Scientist: The target is a DUF6950 domain-containing protein from Haematobacter.

Target sequence: MNRQMMLFDYIAAVWSRPMDDGHDCARFADDWYRAVHGESLMPFNYRSQGRALARLRKMGFADHVAYLATRLEECPVALGQVGDIAAVPGQQYPALGIVQGEGIYAPMPTGKIVVPLTAAERMFRL

Starting binder: GYREVSAAEKALLDLREIRRTLARRAREGGADDPEGFYRELEEFAEAVKRVFGRLPAFSEEDREEIYRDFRRFAERLRRLVERLRR

Computed backbone of the complex, before any changes:
């Protein structure tokens, strides 16, 4: 299946889902990765993003972004392609979003937003 | 700041990006595998119908217009690929 068609269907299926402990920005990115590759990027069971972060720090990673950097190829922000995973500023934690065209899909607790590619601090090839 | 985007607006943004991508692929490589490209155009047309069919913000007339516009766009790309094959 074409990656852009997969993203079109994925976003349509999940964009209306409310943000909660079972559907945060990390799960949004991981579910997308799993839809494309068939395996989880972050194969941890956790009840909250805080517990996931604590586990990552125990493993020696500062946050989700540091972990992703060991699992995915990082690329320049300006070269982000459809479906790539971006790290953008969050309130308490870096947020993860998915690139679509000239923007990044970022489901935040404060609202589901599209931000420009220039808002990304790091970019990871899917 | 960043602005909030509704599901309907998001679907329209996605469709615009899909059109840009398909137009680029038609010019750059559609003639290398035309039948594969034509099959992909049909799959995207069905995805457009599926996605916009689940969005209550659009009337049935809007949904039909969106689908028809995409099919006209796809036909223009088919004609372009056929011209490039010659």
């Amino acid at each position: 299946m074409n990656r852009q068609m997969m993203l079109f269907d994925y976003i349509a299926a999940v964009w209306s889902r409310p943000m909660d402990d079972g559907h945060d920005c990390a799960r949004f990115a991981d579910d997308w990765y799993r839809a494309v590759h068939g395996e989880s990027l972050m194969p941890f069971n956790y009840r909250s993003q805080g517990r996931a972060l604590a586990r990552l720090r125990k493993m020696g990673f500062a946050d989700h972004v540091a972990y992703l950097a060991t699992r995915l190829e990082e690329c320049p922000v300006a070269l982000g392609q459809v479906g790539d995973i971006a790290a953008v500023p969050g309130q308490q934690y870096p947020a993860l979003g998915i690139v679509q065209g000239e923007g990044i899909y970022a489901p935040m607790p404060t609202g589901k937003i599209v931000v420009p590619l220039t808002a990304a601090e790091r970019m990871f090839r899917l | 700041g960043y602005r909030e985007v509704s599901a309907a607006e998001k679907a329209l943004l996605d469709l615009r990006e899909i059109r840009r991508t398909l137009a680029r692929r038609a010019r750059e490589g559609g003639a290398d595998d035309p039948e594969g490209f034509y099959r992909e155009l049909e799959e995207f047309a069905e995805a457009v119908k599926r996605v916009f069919g689940r969005l209550p913000a659009f009337s049935e007339e809007d949904r039909e217009e969106i689908y028809r516009d995409f099919r006209r766009f796809a036909e223009r790309l088919r004609r372009l690929v056929e011209r490039l094959r010659r």

All structures and outcomes here are computed predictions, with no binding measured.

Is binding lost with E17Q in the binder's first helix?

Colleague: Yes, predicted binding declines. Glu17 lies against target Gln100 and Gly101, and its backbone hydrogen-bonds to target Gln4. Glutamine keeps the shape without the charge, but the complex has no reliable placement, so the cause is unclear. The starting design remains the reference, our best so far.

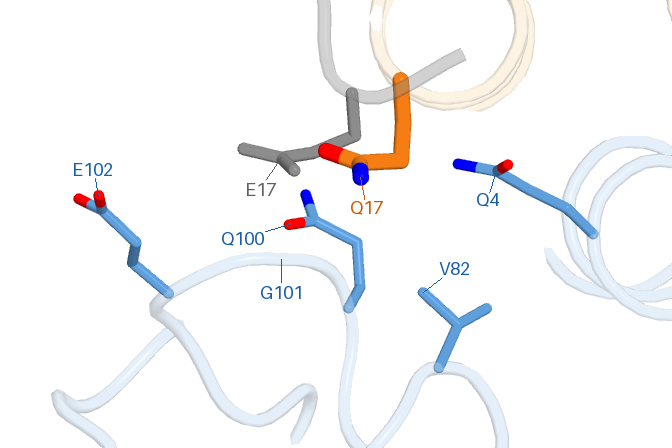
E17Q overlaid on the earlier pose near target Gln4, Gln100 and Gly101, with the old side chain gray, the new one orange and target residues blue. In every panel, a dashed line is a polar contact in that particular model; the text follows the consensus of the predictions, so the two can differ.

Scientist: Do F44Y and V48M together, in the second helix, improve affinity?

Colleague: No, predicted affinity is steady. Phe44 rests against target Asn2, Gln4 and Met5, while Tyr44 hydrogen-bonds to Asn2 and the Met5 backbone. Met48 leans on target Phe8, which valine only grazed. However, binder Lys10 and Asp14 lose interactions with target Tyr105, perhaps offsetting those gains. Neither mutation is kept.

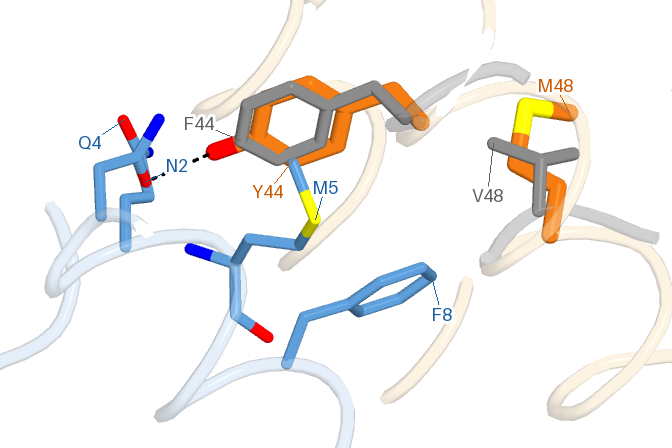
F44Y and V48M beside target Asn2, Gln4, Met5 and Phe8.

Scientist: After A47F, does the binder bind more or less avidly?

Colleague: Far more avidly, the prediction says. Ala47, in the second helix, touches target Met5 and Phe8. Phenylalanine keeps both and extends to Asp9 and Ala12, probably covering a largely nonpolar helix face that alanine left exposed. Binder Arg3 also gains a backbone hydrogen bond with target Val114. This candidate becomes the reference.

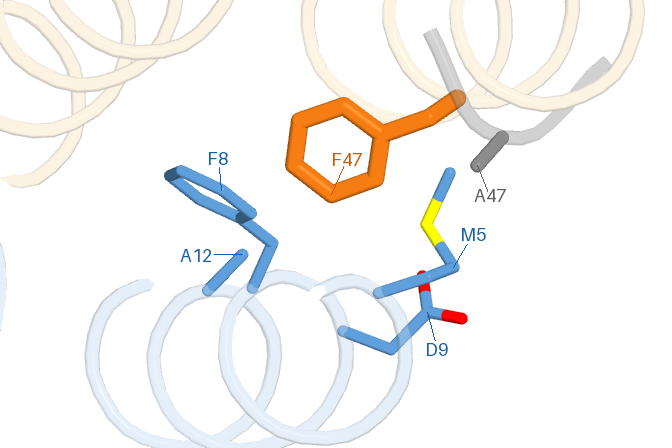
A47F with target Met5, Phe8, Asp9 and Ala12.

Scientist: Would E4K, in the N-terminal loop, hurt how the binder sticks?

Colleague: No, it's predicted to help, actually. Glu4 only skims the target from Thr110 to Ile113, whereas lysine hydrogen-bonds to the Thr110 backbone. An amine can donate to a backbone carbonyl as a carboxylate cannot, which may explain the gain. Lys4 is carried forward.

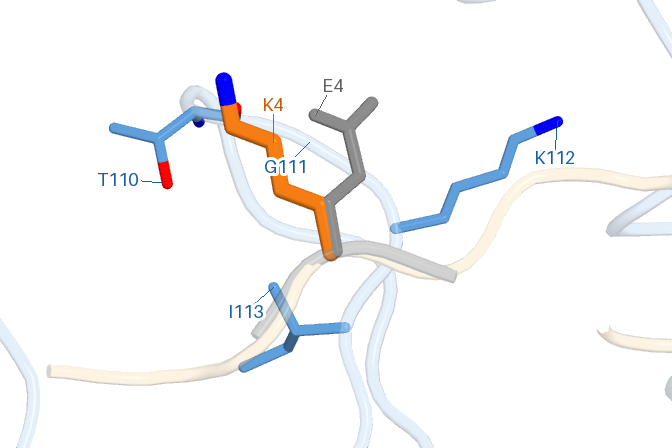
E4K alongside target Thr110 through Ile113.

Scientist: Is binding lost with K4F?

Colleague: Yes, modelled binding falls sharply. Phenylalanine cannot make lysine's hydrogen bond to target Thr110, and no dependable pose emerges. A rigid ring may fit here less well than a flexible chain. Lys4 stays.

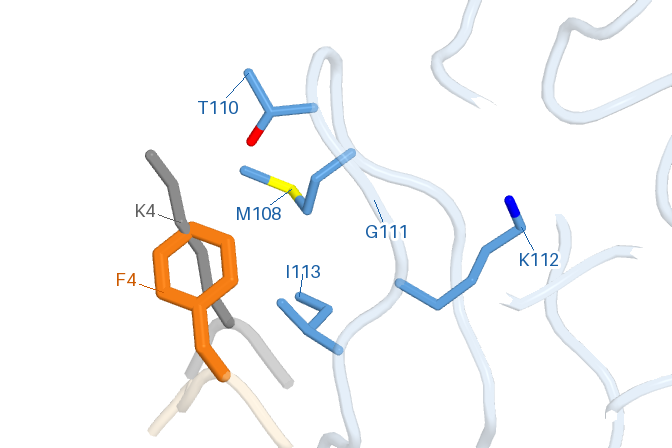
K4F near target Met108, Thr110, Gly111 and Ile113.

Scientist: Can you tell me whether K10A, in the first helix, improves affinity?

Colleague: No, computed affinity drops. Lys10 stretches across target Ile11, Trp15 and Tyr105 and hydrogen-bonds to Gln100. Alanine retains only Trp15, presumably leaving a hydrophobic patch uncovered. The reference is unchanged.

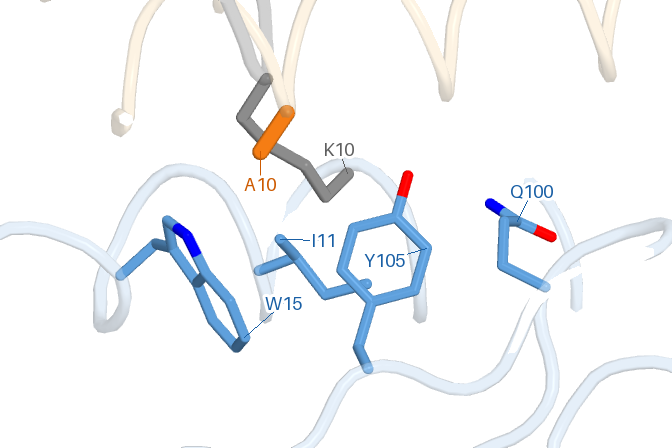
K10A with target Ile11, Trp15, Gln100 and Tyr105.

Scientist: With E17R, is binding more or less avid?

Colleague: Much less avid, by prediction. In this reference Glu17 sits against target Phe8 and Gly101, and the longer, positive arginine leaves the binder's position uncertain. Both replacements remove the negative charge, so it may matter, though the contacts don't show why. Glu17 stays.

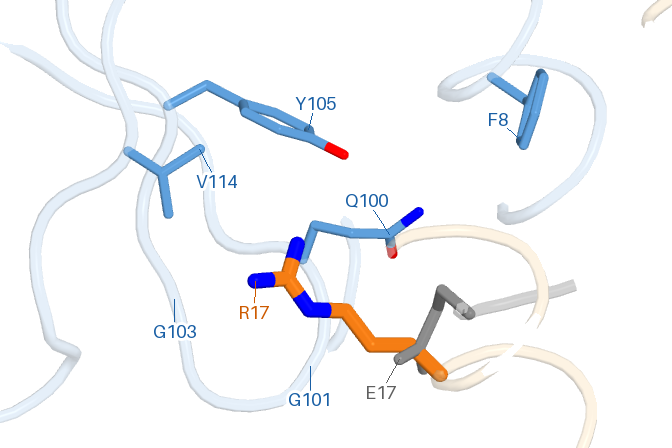
E17R near target Phe8, Gln100, Gly101 and Tyr105.

Scientist: Would K10A together with D14M, one helical turn along, hurt binding?

Colleague: No, the pair is predicted to help. Ala10 again keeps only target Trp15. But where Asp14 met just target Phe8, methionine also reaches Ile11, Gln100 and Tyr105, the residues lysine gave up. Since K10A alone does worse against the same reference, the gain points to Met14, probably because it covers that patch without burying a charge. Both mutations enter the reference.

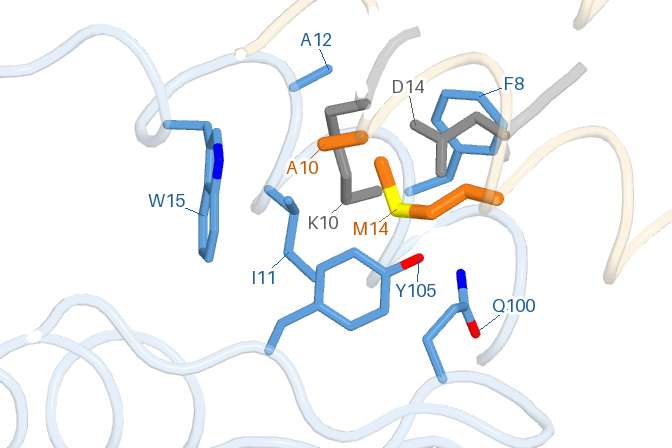
K10A and D14M with target Phe8, Ile11, Trp15, Gln100 and Tyr105.

Scientist: Is binding lost with E43Q, in the second helix?

Colleague: No, it's preserved in the prediction. Glu43 rests on target Met5, and glutamine merely brushes it. Neither that contact nor the charge seems important, and the reference stands.

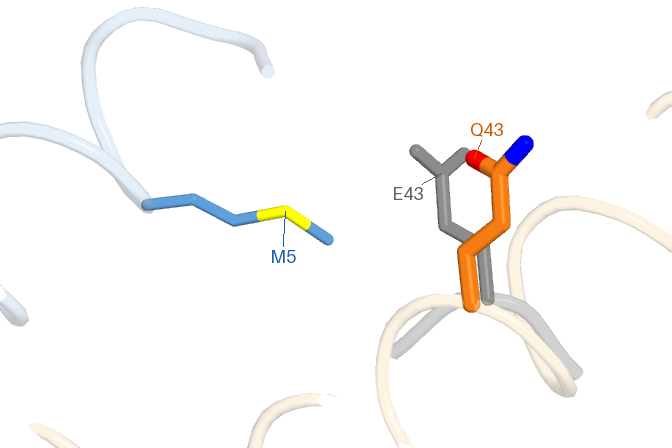
E43Q beside target Met5.

Scientist: Does A11L, in the first helix, improve affinity?

Colleague: No, predicted affinity drops. Ala11 touches target Phe8, and leucine adds Ile11 and Ala12. Meanwhile binder Glu17 loses a hydrogen bond to the backbone of target Glu102. The extra bulk may nudge the helix out of place, so Ala11 stays.

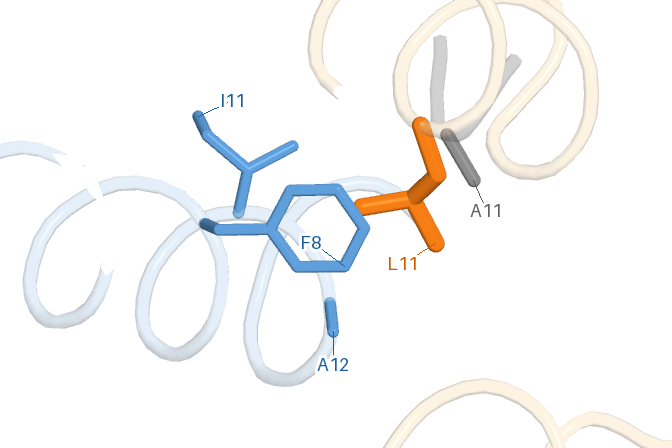
A11L with target Phe8, Ile11 and Ala12.

Scientist: After L55P, in the loop following the second helix, is binding more or less avid?

Colleague: Less avid, the model suggests. Leu55 contacts target Ala12, while proline makes no lasting contact, and binder Glu17 again loses its bond to target Glu102. Proline probably both removes a hydrophobic touch and constrains the loop. Leu55 is retained.

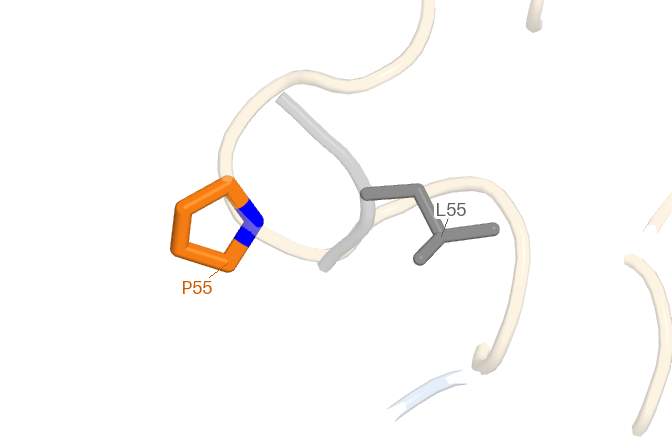
L55P with the old binder laid onto the new pose and no target residue close enough to draw.

Scientist: Would A7D, near the start of the first helix, hurt binding?

Colleague: No, no real effect is expected. Ala7 touches target Trp15, and aspartate keeps that and adds Ser16. The site is probably exposed enough to tolerate a charge. The reference is unchanged.

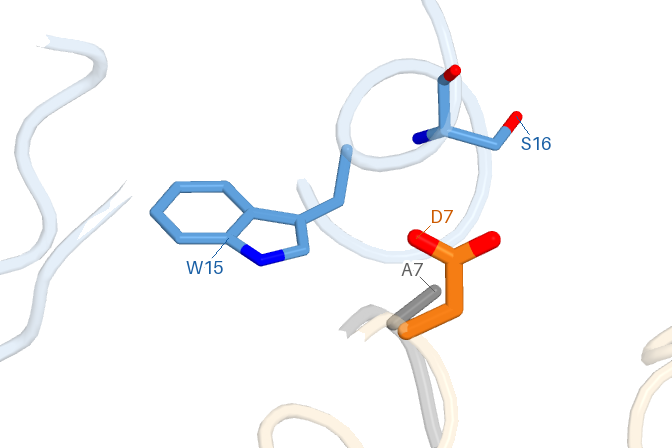
A7D beside target Trp15 and Ser16.

Scientist: Is binding lost with F44Y on its own?

Colleague: No, predicted binding strengthens. Phe44 now contacts only target Met5. Tyrosine keeps that and hydrogen-bonds to target Asn2 and Gln4, whose amides suit its hydroxyl. The earlier pairing with V48M was neutral, but the reference has changed too, so we can't blame Met48. Tyr44 is carried forward.

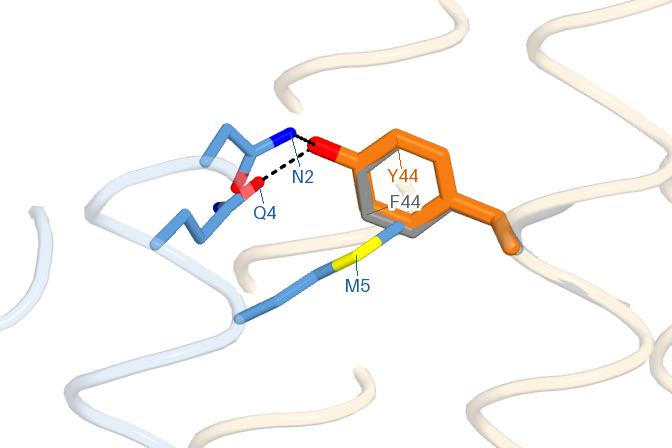
F44Y with target Asn2, Gln4 and Met5.

Scientist: Can you tell me whether K4R improves affinity?

Colleague: No, computed affinity is steady. In this reference Lys4 lies against target Gly111, and arginine adds a hydrogen bond to the Thr110 backbone. That brings no clear gain, so the two long, positive side chains look interchangeable. Lys4 stays.

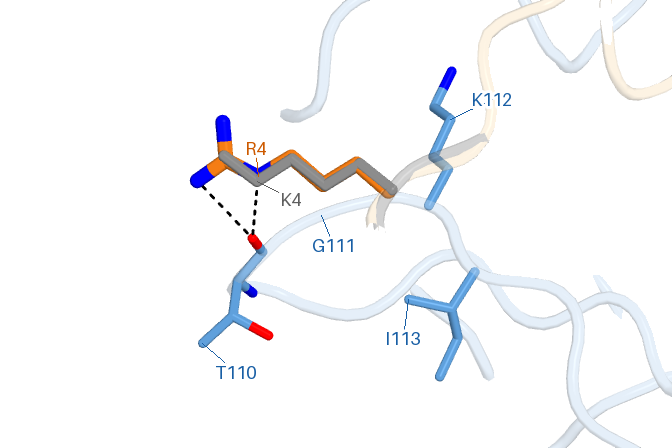
K4R alongside target Thr110 through Ile113.

Scientist: After K4M and A10M together, does the binder bind more or less avidly?

Colleague: Apparently neither; predicted binding looks unchanged. Met4 keeps lysine's contact with target Gly111 and adds Thr110. Met10 adds target Ile11 to the Trp15 and Tyr105 that alanine now touches. Elsewhere, binder Ala7 loses target Trp15, and binder Glu17 loses its bond to target Glu102. The separate effects could be small or could cancel, and neither mutation is kept.

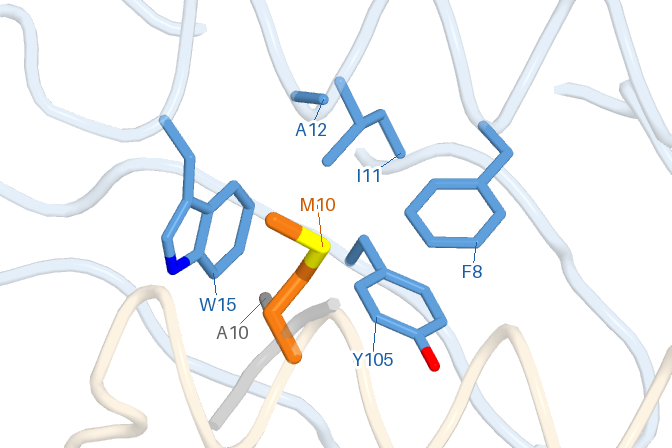
A10M with target Ile11, Trp15 and Tyr105.

Scientist: Would R20Y, in the first helix, hurt how the binder sticks?

Colleague: No, the model shows no real effect. Arg20 forms a salt bridge with target Glu102, while tyrosine finds no stable partner. Exposed salt bridges often contribute little because water competes for both charges, which may apply here. The reference stands.

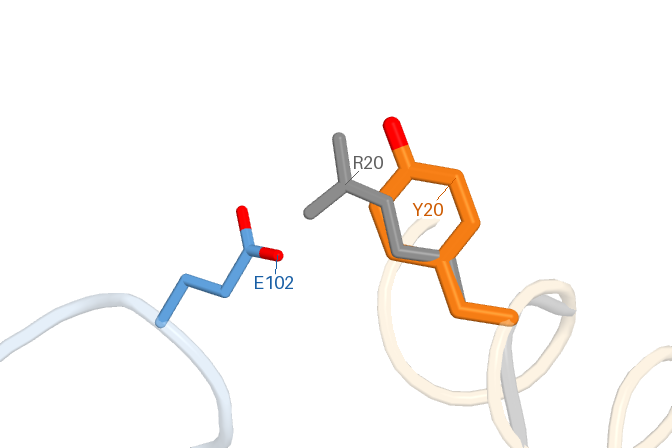
R20Y near target Glu102.

Scientist: Is binding lost with Y2M, in the N-terminal loop?

Colleague: No, predicted binding is preserved. Tyr2 covers target Ile113, Val115 and Ala119. Methionine keeps only Ile113, and binder Leu55 slips off target Ala12. The ring's wider coverage seems dispensable, but there is no gain, so Tyr2 stays.

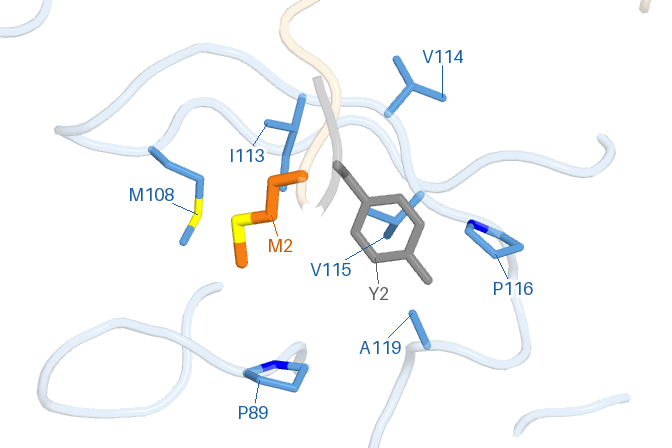
Y2M with target Ile113, Val115 and Ala119.

Scientist: Which design is best overall?

Colleague: The reference carrying E4K, K10A, D14M, F44Y and A47F. It is predicted to bind far better than the start, with a confidently modelled interface.

Final binder: GYRKVSAAEAALLMLREIRRTLARRAREGGADDPEGFYRELEEYAEFVKRVFGRLPAFSEEDREEIYRDFRRFAERLRRLVERLRR

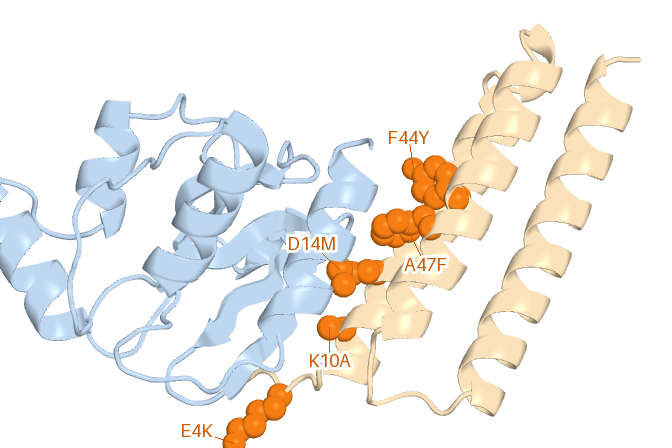
The final complex, with the target pale blue, the binder pale orange and side chains that differ from the start as orange spheres.

Scientist: What does this target want from a binder?

Colleague: The predictions favor hydrophobic coverage of its N-terminal helix and the neighboring strands. An aromatic ring at binder position 47, over target Met5, Phe8 and Asp9, gives the largest gain. Methionine at 14 spans target Phe8, Ile11, Gln100 and Tyr105, and with it present, alanine suffices at 10. Leucine at 55 supports the edge.

Polar groups are favored at the margins: tyrosine at 44 for target Asn2 and Gln4, glutamate at 17 beside target Gly101, and a long, flexible residue such as lysine or arginine at 4. Binder Val5 holds the loop through backbone hydrogen bonds to target Trp15 and Lys112, though it was never varied. Positions 2, 7, 20 and 43 tolerate the mutations tried.

The predictions argue against phenylalanine at 4, leucine at 11, proline at 55, glutamine or arginine at 17, and shortening Lys10 without covering the patch it leaves. As Leu11 shows, more contact does not guarantee better predicted binding.